Side-chain changes in a minibinder against gamma-glutamylcyclotransferase

The target is a gamma-glutamylcyclotransferase from Acetobacteraceae.

Target sequence: MADLYAAYGSNLQHAQMRQRCPGAEAAGALLLPGWRLVLRRFARIEPDPDASCPVGLWRVAPAHLATLDRLEGTPRVYERRRLALPDGGAAWIYIERLDRPGPPVPGYVERLRQGYRDFGLDPAPLDAAIARGG

Starting binder sequence: MSKEFKERAEKAAKKLVKKNGANIILQEIFDYVEELVESGEIPLDPDDEEIQLLFVFAMQDYLNEQGYDVVPF

Structure prediction before any mutation:
Amino acid sequence: MADLYAAYGSNLQHAQMRQRCPGAEAAGALLLPGWRLVLRRFARIEPDPDASCPVGLWRVAPAHLATLDRLEGTPRVYERRRLALPDGGAAWIYIERLDRPGPPVPGYVERLRQGYRDFGLDPAPLDAAIARGG
Amino acid sequence: MSKEFKERAEKAAKKLVKKNGANIILQEIFDYVEELVESGEIPLDPDDEEIQLLFVFAMQDYLNEQGYDVVPF
């Protein structure tokens, strides 16, 4: 049974996500209210009632979620949470437990920019995150 | 972080690549650091989670700098 995973970082890049999770399907995009995109060593989101964070949705199988958990050292580095979507659905999302200082690792910003292009996302929140601390 | 600390992390990262191949995930780095601390191969306090985490991140940073894809979400 397929489920939704909301990506806000490098898994927005379609080529990367398909390599990591073969068979996952892009399932649209939305703004996730109440969260702000922050760029440190990698992308993270932080609660902020005045912000919204663009996300790309992936339709994933349980095996895909298991793969994502292993890739990211869940639960020590990231925890997987289920969040309500503004359209009434729900999706899995990964929240970084530890604030790792920047700058972003080499090539990471370009992965984010490609992912934004792949999903057709407004680049303004990414540009702002880069300007603030990237 | 000392030069010796960074050099140890780089050496450990090279060994991990030889052991596991080029497709390394973050959990494998955590597992390997735990192994190295338990065996005494690296002189890190087994009760100091912060220093061990810094070692993991140093290994990850090195691997990313070398072009290996150890990148989270």

All structures and binding outcomes here are computed, and only experiments could confirm them.

Round 1 changes phenylalanine 30 to leucine in the binder's second helix. The starting design cannot be placed reliably on the target, so Phe30 has no contacts to describe. Of the two designs, the variant is predicted to bind tighter. Leu30 rests against the target's Gly73, Arg76 and Val77, a loop surface that probably accommodates a compact aliphatic group more easily than a rigid ring. This variant becomes the parent, the design on which further changes are made and against which they are judged.

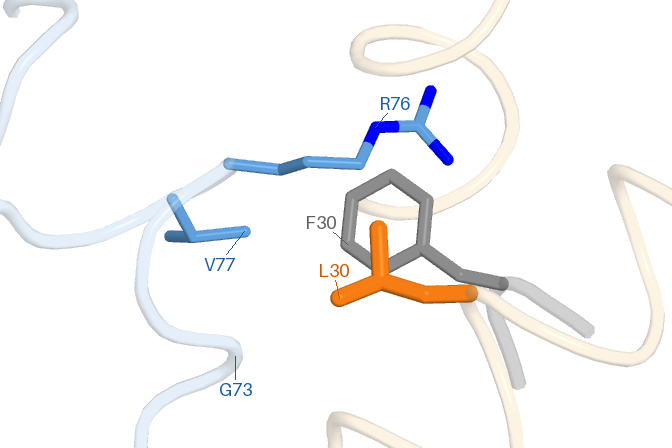
Phenylalanine 30 to leucine, with the old side chain in gray, the new one in orange, and target residues Gly73, Arg76 and Val77 in blue. Only one of the repeated predictions is pictured each time, with dashes for its possible hydrogen bonds; the description keeps to bonds found in a majority of the models.

Round 2 changes glutamine 52 to histidine in the third helix, where Gln52 only grazes the target's Arg76. With this change, the binder is expected to bind about equally well. His52 is just as peripheral, which may explain the indifference, although a few contacts elsewhere drop out. The parent keeps Gln52.

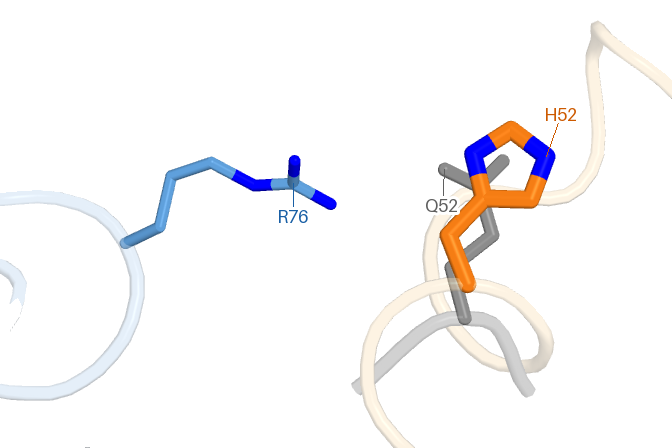
Glutamine 52 to histidine, beside target Arg76.

Round 3 changes glutamate 34 to aspartate in the second helix. Glu34 has no lasting contact with the target. With the shorter acid in place, predicted binding is enhanced, and Asp34 is carried forward. It forms a salt bridge with target Arg76, while the backbone of binder Pro72 loses a hydrogen bond to target Ser10. The bridge is a tempting explanation, but one comparison cannot separate the value of gaining aspartate from that of removing glutamate.

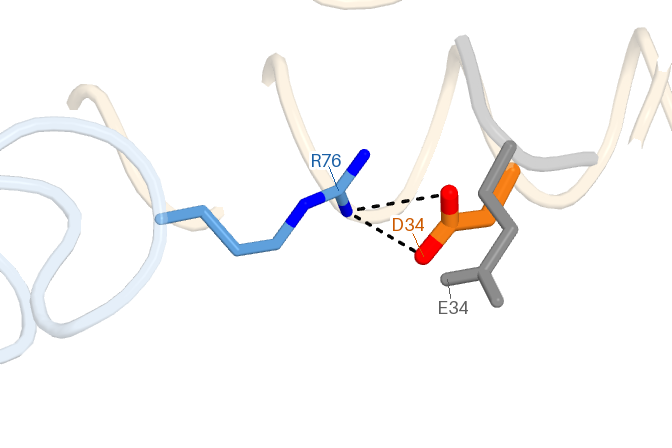
Glutamate 34 to aspartate, beside target Arg76.

Round 4 changes asparagine 64 to methionine in the third helix, where Asn64 leans on target Val105. Relative to the parent, this seems to leave modelled complex formation unaffected. Met64 reaches target Phe42 as well as Val105, but the extra nonpolar contact apparently adds little. Asn64 stays.

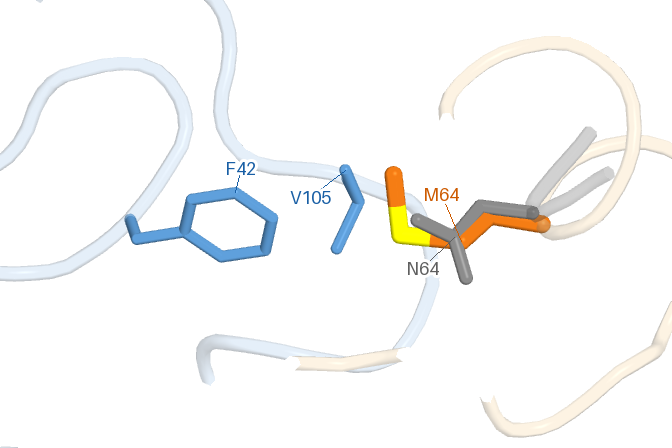
Asparagine 64 to methionine, with target Phe42 and Val105.

Round 5 makes two changes, isoleucine 25 to valine in the loop before the second helix and glutamate 28 to aspartate within that helix. Ile25 lies against target Arg70 and Leu71, and Glu28 only brushes Arg70. The pair improves predicted binding, and both changes enter the parent. Val25 keeps the same partners, while Asp28 forms a salt bridge with Arg70. Elsewhere, binder Asp69 gains a bridge to target Arg20, and binder Glu49 loses one to target Arg97. A better fit around Arg70 is plausible, but this round cannot assign the credit to either change.

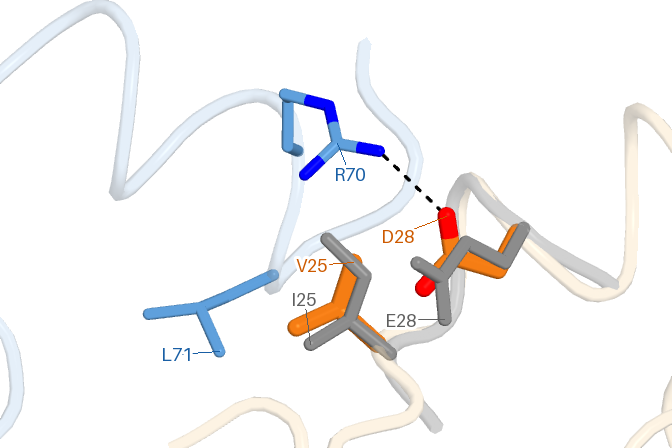
Isoleucine 25 to valine and glutamate 28 to aspartate, with target Arg70 and Leu71.

Round 6 changes glutamine 27 to glutamate in the second helix. Gln27 sits against target Arg70, and their backbones share a hydrogen bond. With this change included, the binder is predicted to underperform the parent, so Gln27 stays. Glu27 keeps both contacts and adds a salt bridge to Arg70, but binder Asp69 loses its bridge to target Arg20. Another acid next to binder Asp28 may crowd negative charge around one arginine, costing more than the new pairing returns.

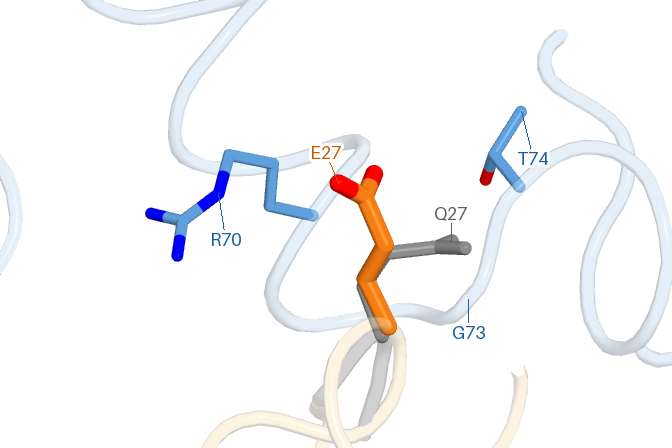
Glutamine 27 to glutamate, with target Arg70, Gly73 and Thr74.

Round 7 changes aspartate 28 to glutamate, lengthening the acid that pairs with target Arg70 while leaving binder Val25 in place. Set against the parent, the variant is predicted to bind more weakly. Glu28 also bridges to Arg70 here, so the contacts alone do not explain the difference. This comparison does isolate a preference for aspartate, perhaps because a shorter side chain gives up less freedom when held in place. Asp28 is retained.

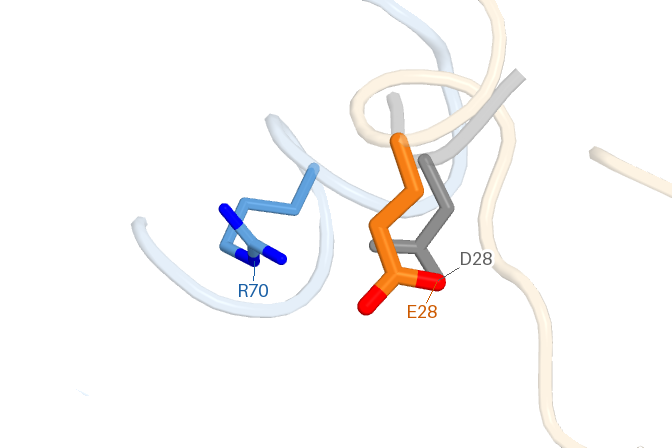
Aspartate 28 to glutamate, beside target Arg70.

Round 8 changes leucine 26 to tyrosine in the second helix, where Leu26 covers target Glu72, Gly73 and Val77. If this change is made, the binder is expected to bind about as well as before. Tyr26 keeps those partners, extends to target Leu71 and Tyr78, and hydrogen bonds to target Arg100, while the bridge from binder Asp69 to target Arg20 disappears. The site seems to have room for a ring, with gains and losses perhaps cancelling. The parent keeps Leu26.

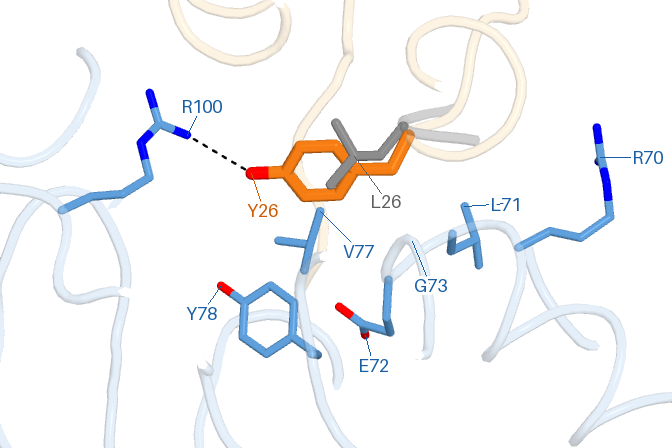
Leucine 26 to tyrosine, with target Leu71, Glu72, Gly73, Val77, Tyr78 and Arg100.

Round 9 changes aspartate 34 to threonine, removing a charge that pairs with target Arg76. With threonine in place, predicted binding is maintained. Thr34 hydrogen bonds to Arg76, the backbone of binder Pro72 regains its bond to target Ser10, and binder Asp69 loses its bridge to target Arg20. A negative charge at position 34 therefore looks dispensable, though Asp34 remains in the parent.

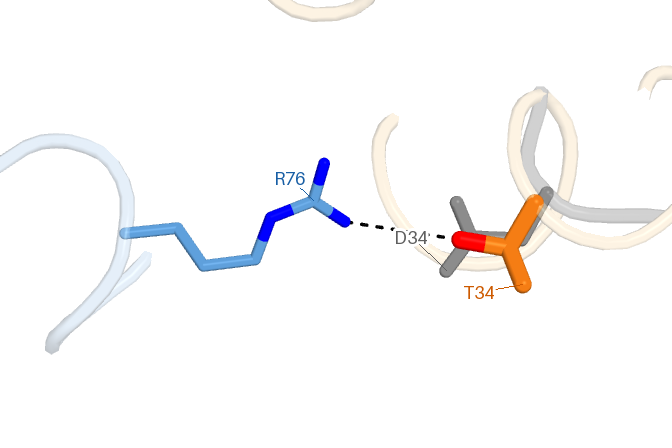
Aspartate 34 to threonine, beside target Arg76.

Round 10 changes leucine 30 to phenylalanine, restoring the starting residue where Leu30 meets target Gly73, Arg76 and Val77. Relative to the parent, this strongly disfavors modelled complex formation. Phe30 touches Arg76 and Val77 but misses Gly73. Binder Leu26 also loses contact with target Glu72, and binder Glu49 loses its salt bridge to Arg76. The ring probably keeps the helix from seating properly, consistent with round 1, and Leu30 stays.

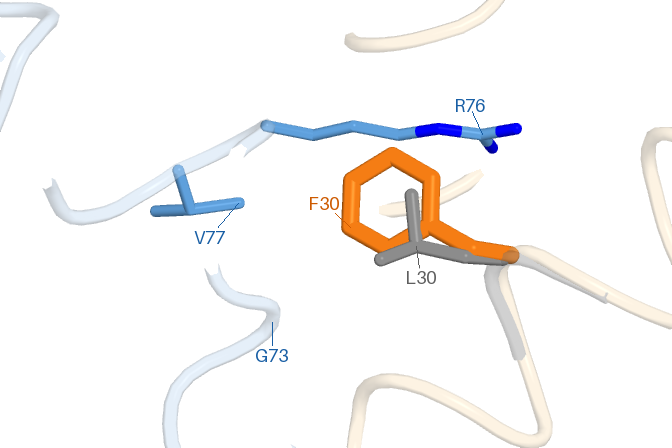
Leucine 30 to phenylalanine, with target Gly73, Arg76 and Val77.

Round 11 changes phenylalanine 73 to isoleucine at the end of the binder's C-terminal loop. Phe73 contacts target Tyr8, Gly9, Asn11, Glu72 and Tyr78, and its backbone hydrogen bonds to target Ser10 and Tyr108. The change greatly improves predicted binding and is carried forward. On the target, Ile73 still touches Tyr8, Glu72 and Tyr78, but trades Gly9 and Asn11 for Phe42 and Tyr94. It keeps the bond to the Ser10 backbone, while its other hydrogen bonds give way to one with Glu72. The smaller, branched side chain likely nests better among the target's aromatic rings.

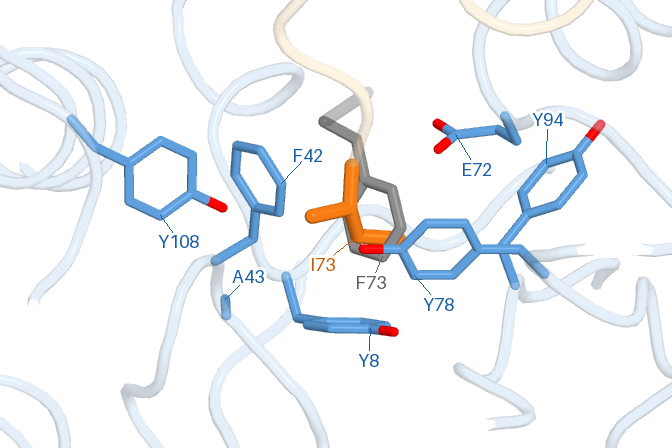
Phenylalanine 73 to isoleucine, with target Tyr8, Phe42, Glu72, Tyr78, Tyr94 and Tyr108.

Round 12 changes glutamate 49 to glutamine in the third helix, where Glu49 forms a salt bridge with target Arg76. With this change included, the binder is expected to track the parent closely. Gln49 hydrogen bonds to Arg76, and binder Phe57 loses contact with target Leu98. A neutral polar partner appears sufficient here, but offers no advantage, so Glu49 stays.

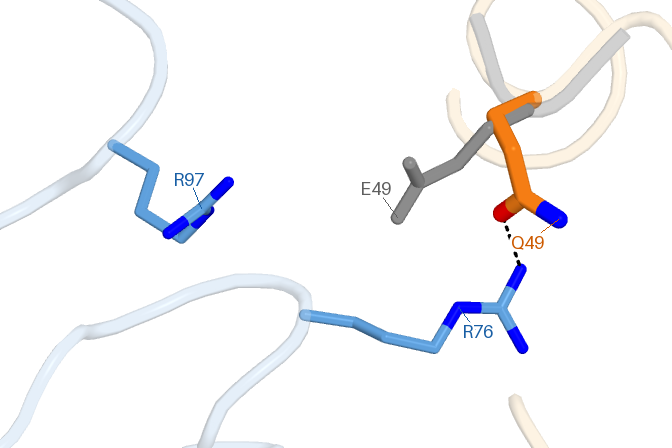
Glutamate 49 to glutamine, with target Arg76 and Arg97.

Round 13 changes aspartate 34 to tyrosine, replacing the binder's other acid paired with target Arg76. Variant and parent are predicted to bind about the same. Tyr34 finds no stable partner on the target, and binder Phe57 again parts from target Leu98. Since the bridge can go at no clear cost, it is a doubtful explanation for round 3, and the contacts leave glutamate's disadvantage unexplained. The parent keeps Asp34.

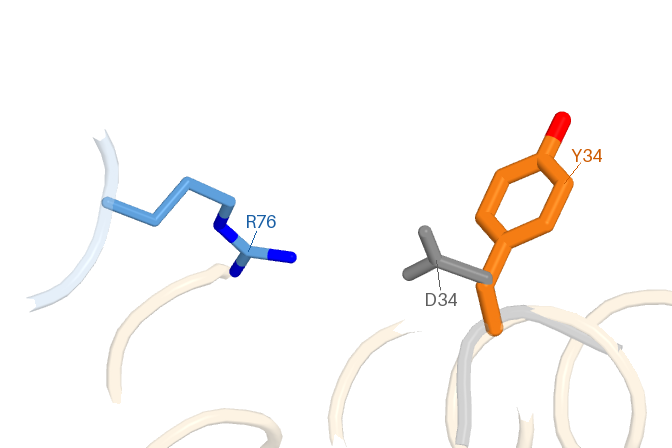
Aspartate 34 to tyrosine, beside target Arg76.

Round 14 changes aspartate 69 to lysine and isoleucine 73 to tyrosine, both in the C-terminal loop. Asp69 bridges target Arg20 and Arg111, and Ile73 occupies the target's aromatic cluster. If both changes are made, the binder is predicted to bind far worse, and neither is kept. Lys69 loses both bridges and only skims Arg111. Tyr73 still touches target Glu72 and Tyr78, but loses Tyr8, Phe42 and Tyr94, and its backbone hydrogen bonds rearrange. Charge repulsion and an oversized ring are both plausible causes, and this round cannot separate them.

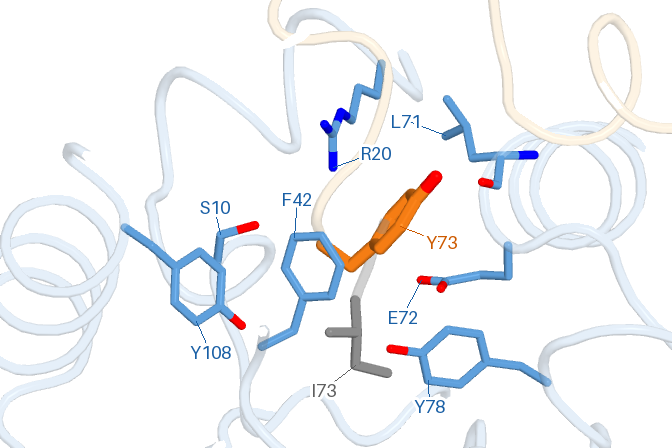
Isoleucine 73 to tyrosine, with target Ser10, Arg20, Phe42, Glu72, Tyr78 and Tyr108.

Round 15 changes leucine 26 to tyrosine and isoleucine 73 to valine. Leu26 lies on target Glu72, Gly73 and Val77, while Ile73 sits among the aromatic rings. With both applied, computed binding is maintained, and the parent is unchanged. Tyr26 adds contact with target Leu71 and a hydrogen bond to target Arg100. Val73 rests on target Tyr8 and Tyr78 and keeps the backbone bond to Ser10, but no longer reaches Phe42 or Tyr94. Because Tyr26 was neutral in an earlier parent, valine is probably tolerated, suggesting that compact shape matters more than touching every ring.

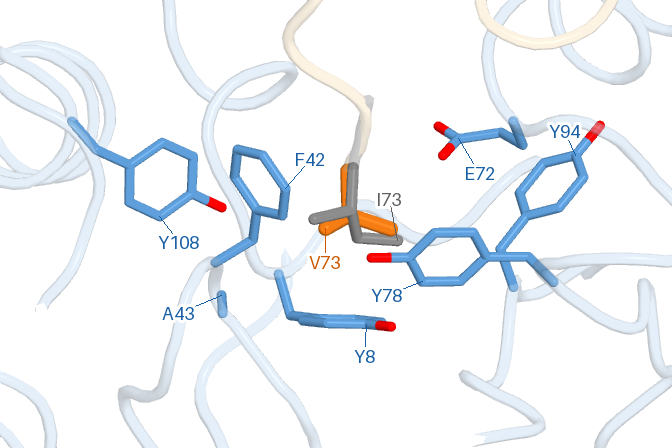
Isoleucine 73 to valine, with target Tyr8, Phe42, Glu72, Tyr78, Tyr94 and Tyr108.

Round 16 changes leucine 26 to histidine, again over target Glu72, Gly73 and Val77. The change weakens predicted binding and is not kept. His26 touches the same residues, while binder Asp69 loses its bridge to target Arg20. That bridge also vanishes in round 8 without penalty, so a likelier cause is that histidine offers a more polar surface than leucine or tyrosine.

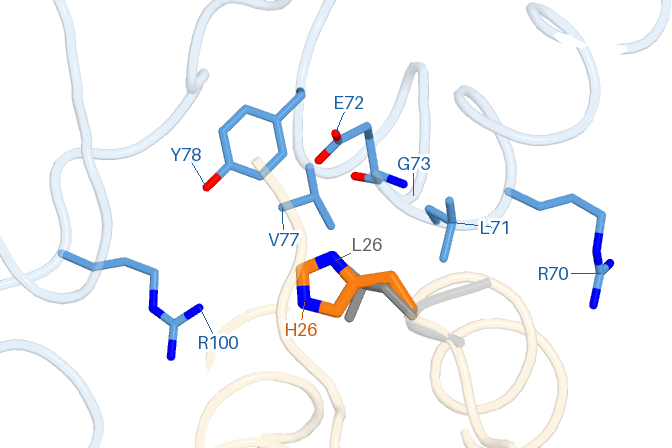
Leucine 26 to histidine, with target Leu71, Glu72, Gly73, Val77 and Tyr78.

Round 17 changes glutamine 60 to glutamate in the third helix. Gln60 lies against target Phe42 and hydrogen bonds to target Arg100. Compared with the parent, modelled complex formation seems unaffected. Glu60 keeps the Phe42 contact and forms a salt bridge with Arg100, but binder Asp61 loses its own bridge to that arginine. One acid apparently just takes over from another, and Gln60 stays.

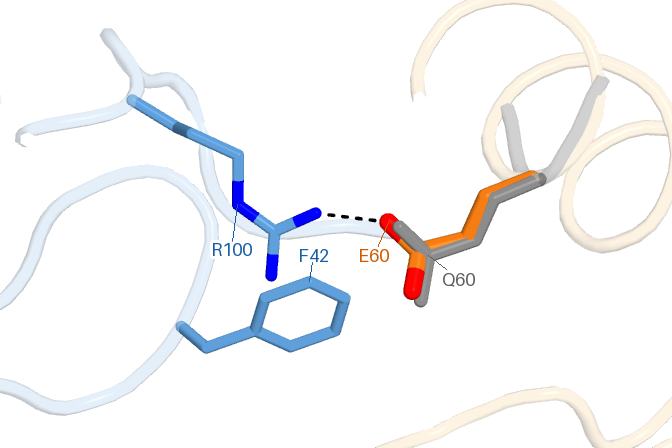
Glutamine 60 to glutamate, with target Phe42 and Arg100.

Round 18 changes leucine 26 to arginine, on the same patch of target Glu72, Gly73 and Val77. As long as it carries this change, the binder is predicted to fall far short of the parent, so Leu26 stays. Arg26 keeps those contacts and hydrogen bonds to the Glu72 backbone. Elsewhere, some contacts form, but binder Gln60, Asp69 and Pro72 lose interactions with target Arg100, Arg20 and Tyr78, respectively. Partly burying a positive charge on this arginine-rich surface probably costs much more than a hydrogen bond repays.

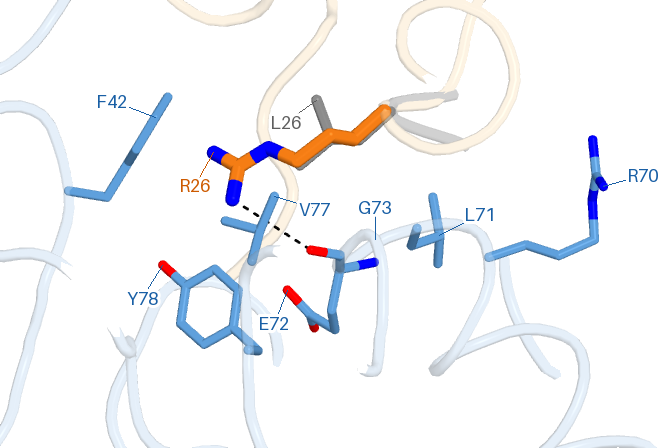
Leucine 26 to arginine, with target Arg70, Leu71, Glu72, Gly73, Val77 and Tyr78.

The best design overall is the round 11 variant, which differs from the start by carrying Val25, Asp28, Leu30, Asp34 and Ile73. Its interface is modelled with confidence, and its predicted binding is far better than that of the starting design.

Final binder sequence: MSKEFKERAEKAAKKLVKKNGANIVLQDILDYVDELVESGEIPLDPDDEEIQLLFVFAMQDYLNEQGYDVVPI

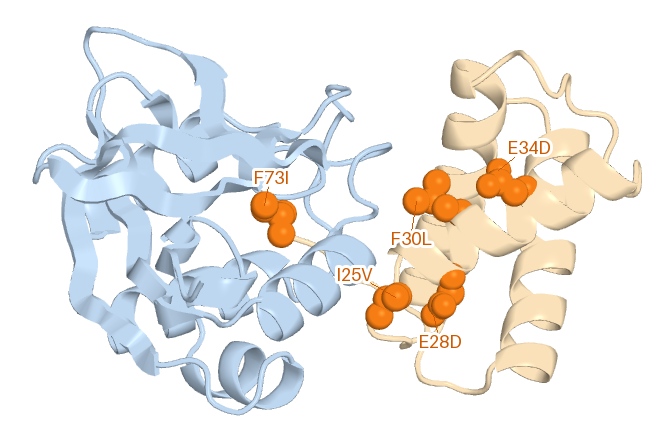
The whole final complex, with the target in pale blue, the binder in pale orange, and side chains that differ from the start as orange spheres.

Against this target, the predictions favor a few well-fitted nonpolar side chains. Binder position 73 does best with a compact, branched residue, isoleucine or probably valine, beside target Tyr8 and Tyr78, with its backbone bonded to target Ser10. Position 30 favors leucine against target Gly73, Arg76 and Val77. Aromatic rings are best avoided at both positions. Binder position 26 accepts leucine or tyrosine, whereas histidine and especially arginine lower predicted binding.

Around these anchors, the predictions favor selectively placed acids facing the target's arginines. Near target Arg70, that means aspartate at binder position 28 and neutral glutamine at 27, avoiding glutamate at either. Binder Asp69, facing target Arg20 and Arg111, is sensible to keep, although its contribution is never isolated. The same caution applies to binder Val25 and to the unvaried contact residues Phe57, Asp61, Val71 and Pro72. Binder position 34 takes aspartate, threonine or tyrosine, with glutamate less favored, and positions 49, 52, 60 and 64 tolerate the changes tried. An added contact or salt bridge is not enough by itself to improve predicted binding.